# Reshaping a nanobody interface against an Alcanivorax DUF2218 protein

The starting design is a 124-residue nanobody whose three CDR loops rest against a mostly helical face of its target, a DUF2218 domain-containing protein from Alcanivorax.

Target sequence: MFTTSATILTEQGQRLITRLGRHWGHKFDVTLSETELYIPFSATSHSRLTLNEGGLTAQISAAEPERLSTLKQVLTDHLQRFAKDQTLVFPWSD

Starting nanobody: QVQLVESGGGLVQAGDSLRVSCAGSGFSFPFYDLGWFRQAPGKEREFVASIDQVGDTDYADSVRGRFTISRDNAESMMYLQMNSLKPEDTAVYYCAATNTPSRDLSHESAYSYWGQGTQVTVSS

Predicted structure:
Amino acid sequence: MFTTSATILTEQGQRLITRLGRHWGHKFDVTLSETELYIPFSATSHSRLTLNEGGLTAQISAAEPERLSTLKQVLTDHLQRFAKDQTLVFPWSD
Amino acid sequence: QVQLVESGGGLVQAGDSLRVSCAGSGFSFPFYDLGWFRQAPGKEREFVASIDQVGDTDYADSVRGRFTISRDNAESMMYLQMNSLKPEDTAVYYCAATNTPSRDLSHESAYSYWGQGTQVTVSS
Repeated sequence: MFTTSATILTEQGQRLITRLGRHWGHKFDVTLSETELYIPFSATSHSRLTLNEGGLTAQISAAEPERLSTLKQVLTDHLQRFAKDQTLVFPWSD
Repeated sequence: QVQLVESGGGLVQAGDSLRVSCAGSGFSFPFYDLGWFRQAPGKEREFVASIDQVGDTDYADSVRGRFTISRDNAESMMYLQMNSLKPEDTAVYYCAATNTPSRDLSHESAYSYWGQGTQVTVSS
């Protein structure tokens, strides 16, 4: 299991996980609370986004490194699109 | 406005390979689920392959193992690599796209936007 995380500095954290959760709730069995979004992309890949004081932390797990790389791009693109005019920085740990 | 343009079709011999392409414009390509369908003369349009916005793929049984779908979000391109072509693969190939995420991309009703098609002809 390959993992990575990024802590994104933003004041829009709640709005971002809500919009992303509603978007992908049509396709995946997401779990959305006030502070966390869980997205089960497959039996072997998922993401967890957790609010914190400075923004949000996105964690991705996948069974293969190519899948992890794809999901980093996918998540980066979707969050950046929902952030409107704010440019987000994704310092992925891996 | 959303536009999808297929290219790469042509006439090939049975057993040959061919790659068809779909260029997307006028929309945020990474947010879309994508598919290939095909229609032979006198037949209903049928599902060939799909690739969703998180990179998961599906294939019709008749092409599984011979065809490979892929996407390049940076270039806003989708591809269908067709190997071991048979005369029964002769059809107009259409690319399709939707921004409404779906659990079943094998049905035409999942897709909101369609290209004009590219002809693939496989002679024996």

Numbering runs sequentially along each chain and follows no antibody scheme. In CDR1, Phe31 lies against the target's His23, His78, Arg81 and Phe82. In CDR2, Val54 meets a hydrophobic patch, flanked by polar contacts from Gln53 and Asp56. The binder's Asp33 and Asp52 form salt bridges with target Lys27, which also meets Pro101, Ser102 and Arg103 of CDR3.

All structures and changes in binding come from computation, not measurement. Each round edits the parent, the best design so far.

## 1. V54I

The edit V54I gives a predicted loss. Isoleucine keeps valine's contacts with target Trp24, Phe28, Phe41 and Val74, and its backbone hydrogen bond to Arg67. Elsewhere, binder Ser28 reaches target Arg81 while binder Asp33 loses its salt bridge, suggesting that the extra bulk shifts the nanobody. The parent stays.

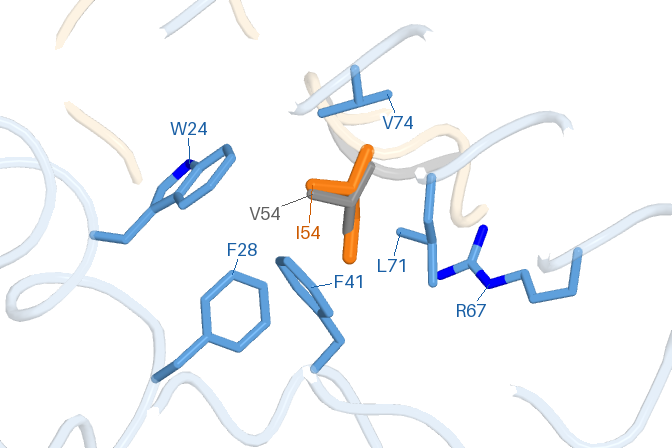
V54I among target Trp24, Phe28, Phe41 and Val74, with the old side chain gray, the new one orange and the target blue. The close-ups each come from a single predicted structure, whose polar contacts are dashed; the discussion ignores those that don't recur across predictions.

## 2. N99G and S102Y

With N99G and S102Y in CDR3, the modelled interface deteriorates. Position 99 has no stable target contact in either form, and Tyr102 retains the backbone hydrogen bond to target Lys27. The contacts do not explain the loss, and neither edit is kept.

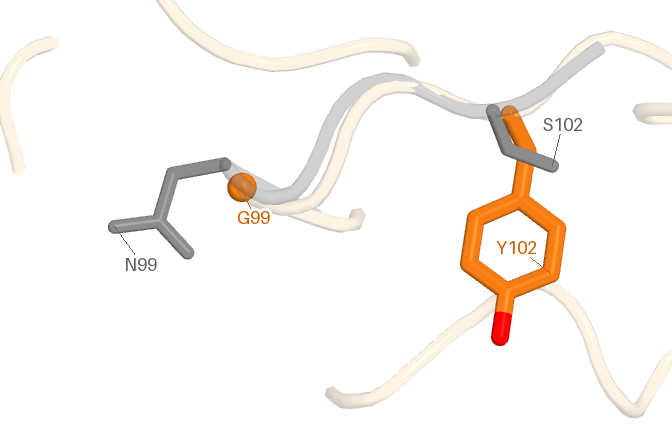
S102Y and N99G, with no target residue near enough to draw.

## 3. F31N, T100K and P101V

Combining F31N, T100K and P101V brings a large predicted loss, and the set is discarded. The nanobody can no longer be placed reliably. In the parent, Phe31 covers an aromatic and basic patch, Pro101 rests on target His23 and Lys27, and Thr100 makes no lasting contact. Removing the aromatic ring is a plausible cause, though untested alone.

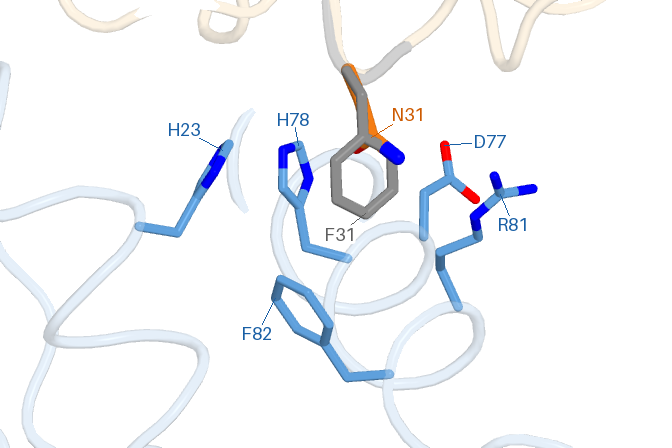
F31N laid onto the parent's pose, near target His23, His78, Arg81 and Phe82.

## 4. D33N

A large predicted loss follows D33N, so Asp33 stays. The amide resembles aspartate in size but lacks the charge that pairs with target Lys27, and the binding orientation becomes uncertain. Negative charge here may help position the nanobody or organize its loops.

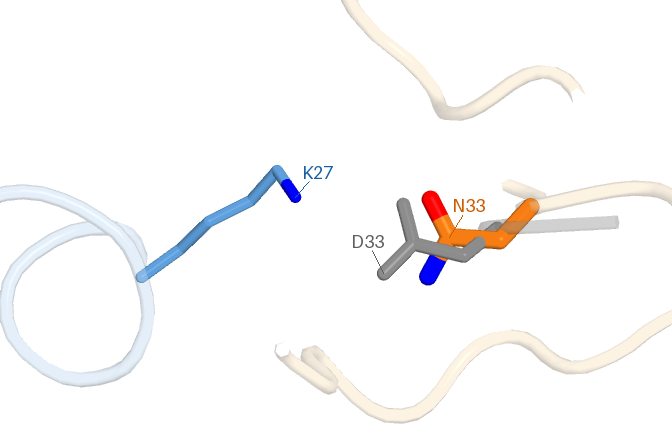
D33N beside target Lys27.

## 5. D52Y and G55D

The modelled interface deteriorates sharply under D52Y and G55D, leaving no dependable arrangement of the chains. Tyrosine cannot reproduce Asp52's salt bridge to target Lys27, while aspartate adds charge where Gly55 only grazes target Arg67. Either CDR2 edit could be responsible, and both are dropped.

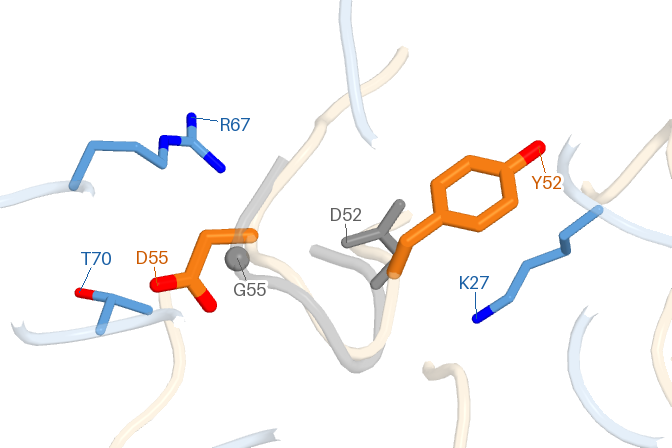
D52Y and G55D with target Lys27, Arg67 and Thr70.

## 6. V54L and D56E

Pairing V54L with D56E yields a predicted loss, and the parent stands. Glu56 preserves the salt bridge to target Arg67, but Leu54 gives up both the backbone hydrogen bond to that residue and contact with target Trp24. Binder Asp33 again loses its salt bridge, consistent with a patch that fits valine better than larger side chains.

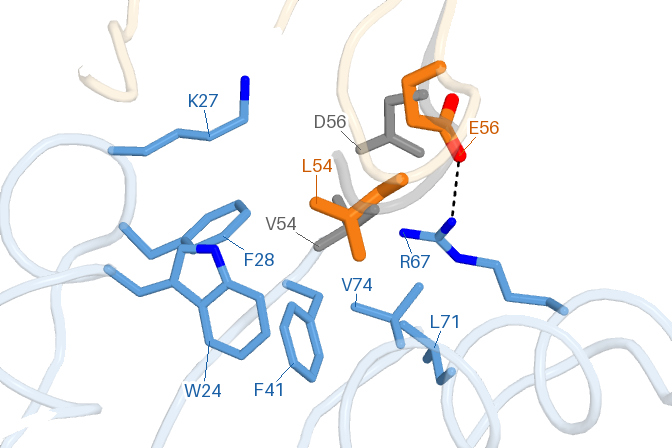
V54L and D56E near target Trp24, Phe28, Phe41 and Arg67.

## 7. S102A

S102A produces a predicted loss and is set aside. Serine's backbone hydrogen bond to target Lys27 gives way to marginal contact. Because alanine has the same backbone atoms, the effect is probably indirect, through loop conformation.

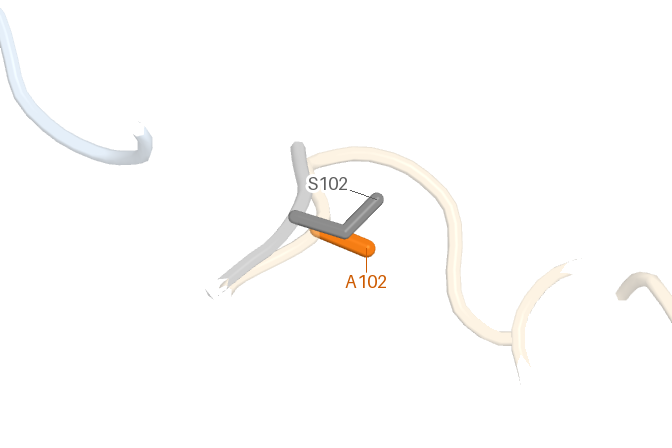
S102A, with no target residue within drawing distance.

## 8. D33E, R103G and L105E

After D33E, R103G and L105E, the modelled interface deteriorates severely, and none is retained. Glycine removes the arginine that pairs with target Asp29, Glu33 lengthens a partner of target Lys27, and Glu105 adds charge where leucine skims that lysine. With no trustworthy placement for the variant, their effects cannot be separated.

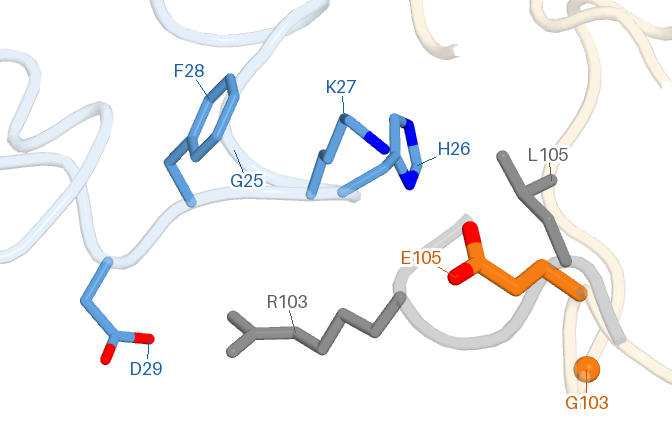
R103G and L105E overlaid on the parent's pose, beside target Gly25 through Asp29.

## 9. P30R and G55F

P30R and G55F deliver a large predicted gain, creating a new parent. Both positions previously only brush the target. Now Arg30 forms a salt bridge with target Asp77, and Phe55 lies against target Thr70 and Val74. Both plausibly contribute, through charge pairing and nonpolar burial.

Binder Phe31 trades target Phe82 for Asp77, and binder Arg103 gains a hydrogen bond to the backbone of target Phe28. The binder's Asp33 salt bridge disappears, so that pairing seems dispensable here.

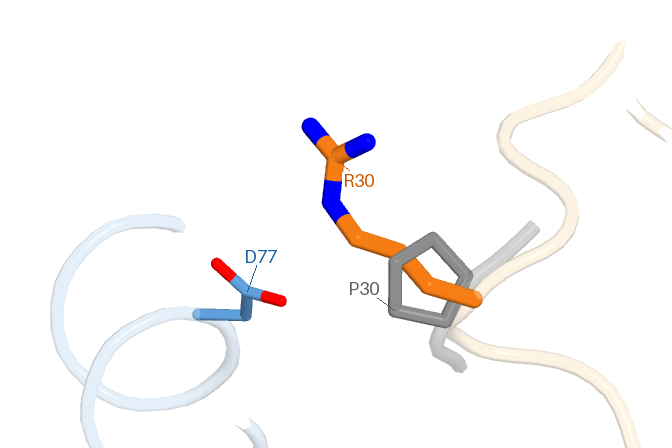
P30R beside target Asp77.

## 10. R103E

The charge reversal R103E causes a large predicted loss and is rejected. Glutamate still touches target Lys27 but forfeits the salt bridge to Asp29 and the hydrogen bond to Phe28. Repulsion from the target's aspartate probably adds to the cost.

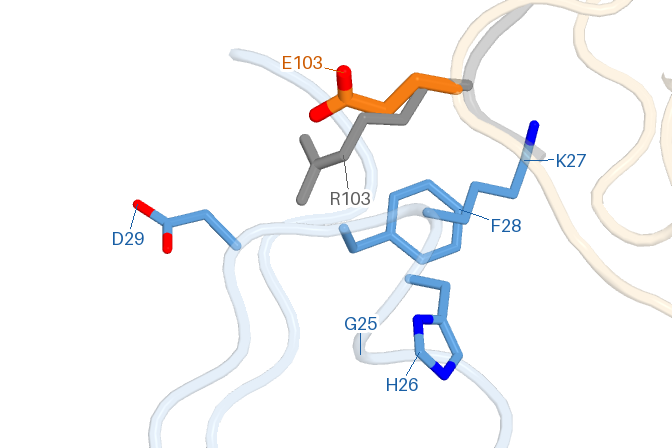
R103E alongside target Lys27, Phe28 and Asp29.

## 11. V54I, P101D and R103N

With V54I, P101D and R103N, the modelled interface deteriorates markedly, leaving the parent in place. Ile54 exchanges target Trp24 for Leu71. Asp101 leaves target His23 and hydrogen-bonds to the backbone from Gly25 to Lys27, while Asn103 loses the pairing with target Asp29. Binder Gln53 and Ser102 lose hydrogen bonds to target Trp24 and Lys27, respectively. The new bonds apparently cannot offset what is lost.

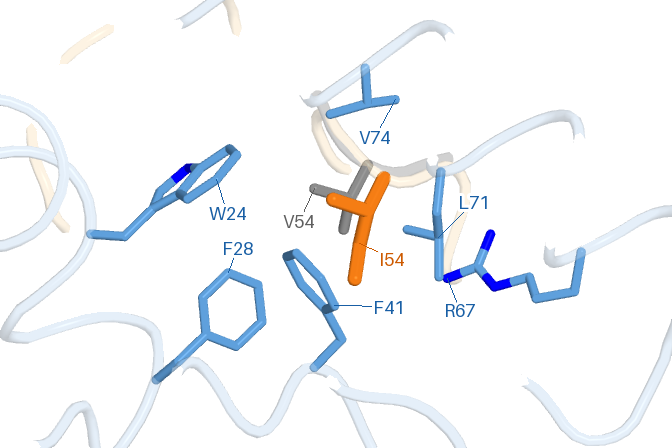
V54I amid target Trp24, Phe28, Phe41 and Leu71.

## 12. Q53S, S102R and S112D

The modelled interface improves with Q53S, S102R and S112D, and all are carried forward. Glutamine's hydrogen bonds to target His23, Trp24 and His78 vanish, as does binder Arg103's bond to target Phe28. Arg102 keeps the backbone bond to target Lys27, and position 112 still makes no consistent contact. These changes offer no clear explanation for the gain.

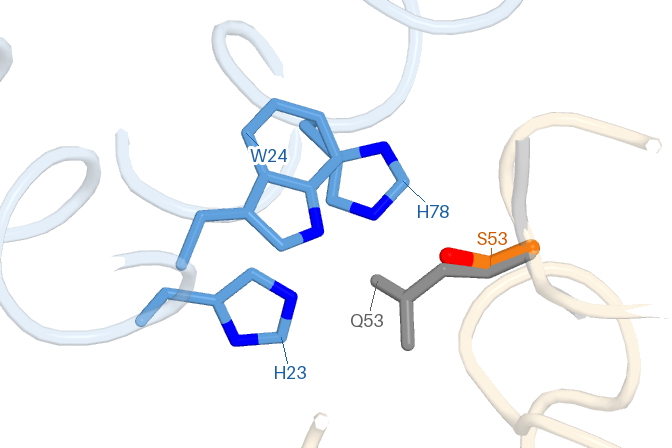
Q53S near target His23, Trp24 and His78.

## 13. F31L, D33S and S53G

F31L, D33S and S53G lead to a large predicted loss and are abandoned. No well-defined complex emerges. The parent's Phe31 lies against target Asp77, His78 and Arg81, whereas its Asp33 and Ser53 hardly reach the target. Losing the ring may matter, but round 4 shows that editing position 33 alone can also be costly.

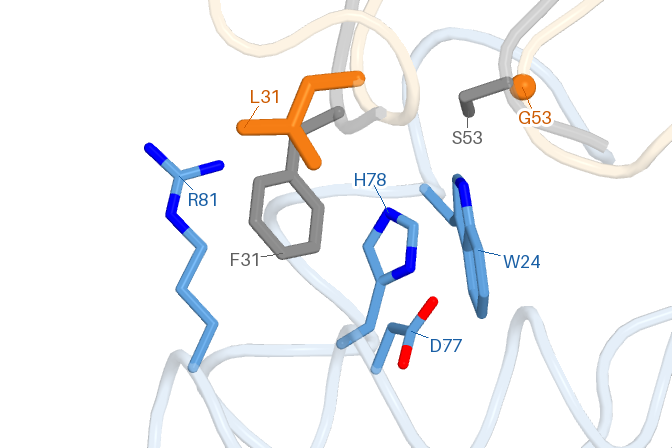
F31L and S53G with target Trp24, Asp77, His78 and Arg81.

## 14. D52Y

On its own, D52Y gives a large predicted loss, and Asp52 remains. As in round 5, the nanobody's position is unresolved. Replacing a compact salt-bridge partner of target Lys27 with a bulky, neutral ring probably both removes attraction and crowds the site.

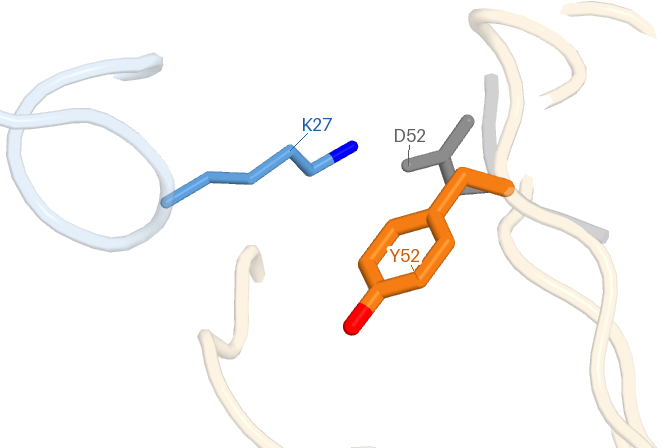
D52Y next to target Lys27.

## 15. D56N

D56N brings a predicted gain and joins the parent. The salt bridge to target Arg67 becomes a hydrogen bond, and Asn56 also bonds to the backbone of target Phe41. An amide can both donate and accept hydrogen bonds, which may suit this site better than either acid tried.

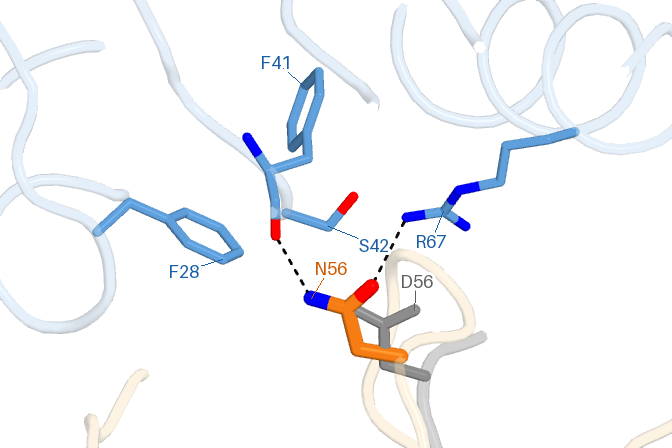
D56N among target Phe28, Phe41, Ser42 and Arg67.

## 16. P101V and R102L

P101V and R102L leave predicted binding essentially unchanged, so the parent is kept. Val101 holds proline's contacts with target Trp24 and Lys27 but not His23. Leu102 preserves the backbone bond to that lysine, and binder Arg103 gains a hydrogen bond to its backbone. The tolerance suggests that P101V is not the main problem in round 3, although the parent differs.

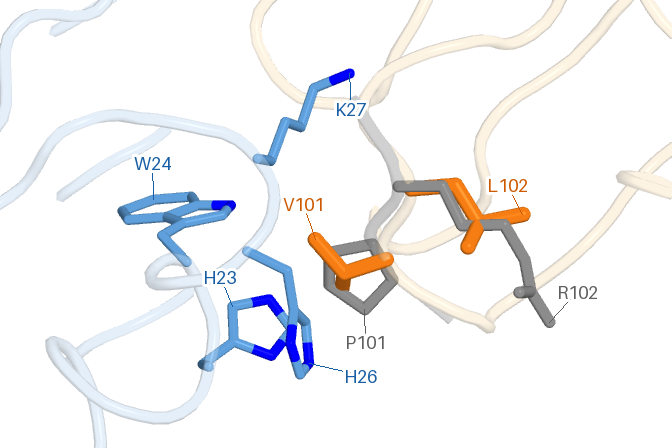
P101V and R102L near target His23, Trp24, His26 and Lys27.

## The resulting design and what the target favors

The best design comes from round 15. It carries P30R, Q53S, G55F, D56N, S102R and S112D, and shows a large predicted gain over the start, with a confidently modelled interface.

Final nanobody: QVQLVESGGGLVQAGDSLRVSCAGSGFSFRFYDLGWFRQAPGKEREFVASIDSVFNTDYADSVRGRFTISRDNAESMMYLQMNSLKPEDTAVYYCAATNTPRRDLSHESAYDYWGQGTQVTVSS

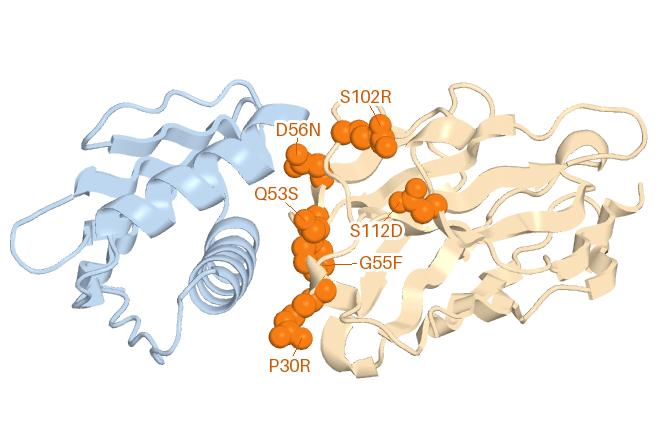
The final complex, with the target pale blue, the binder pale orange and side chains that differ from the start as orange spheres.

The predictions favor complementary charges around a hydrophobic center. On the binder, that means a short acid at 52 for target Lys27, and arginines at 103 and 30 for target Asp29 and Asp77. Valine at 54 suits the target's Trp24, Phe28 and Phe41, with phenylalanines at 31 and 55 covering the neighboring helical surface, although 30 and 55 earn their support only as a pair. An amide at 56 links target Arg67 and Phe41, while binder positions 101 and 102 accept some variation when contact with target Lys27 survives.

The predictions disfavor enlarging Val54, placing tyrosine at 52 or reversing the charge at 103. Every variant replacing binder Phe31 or Asp33 also fares poorly, so both are worth keeping, even though Asp33 ends with little direct contact.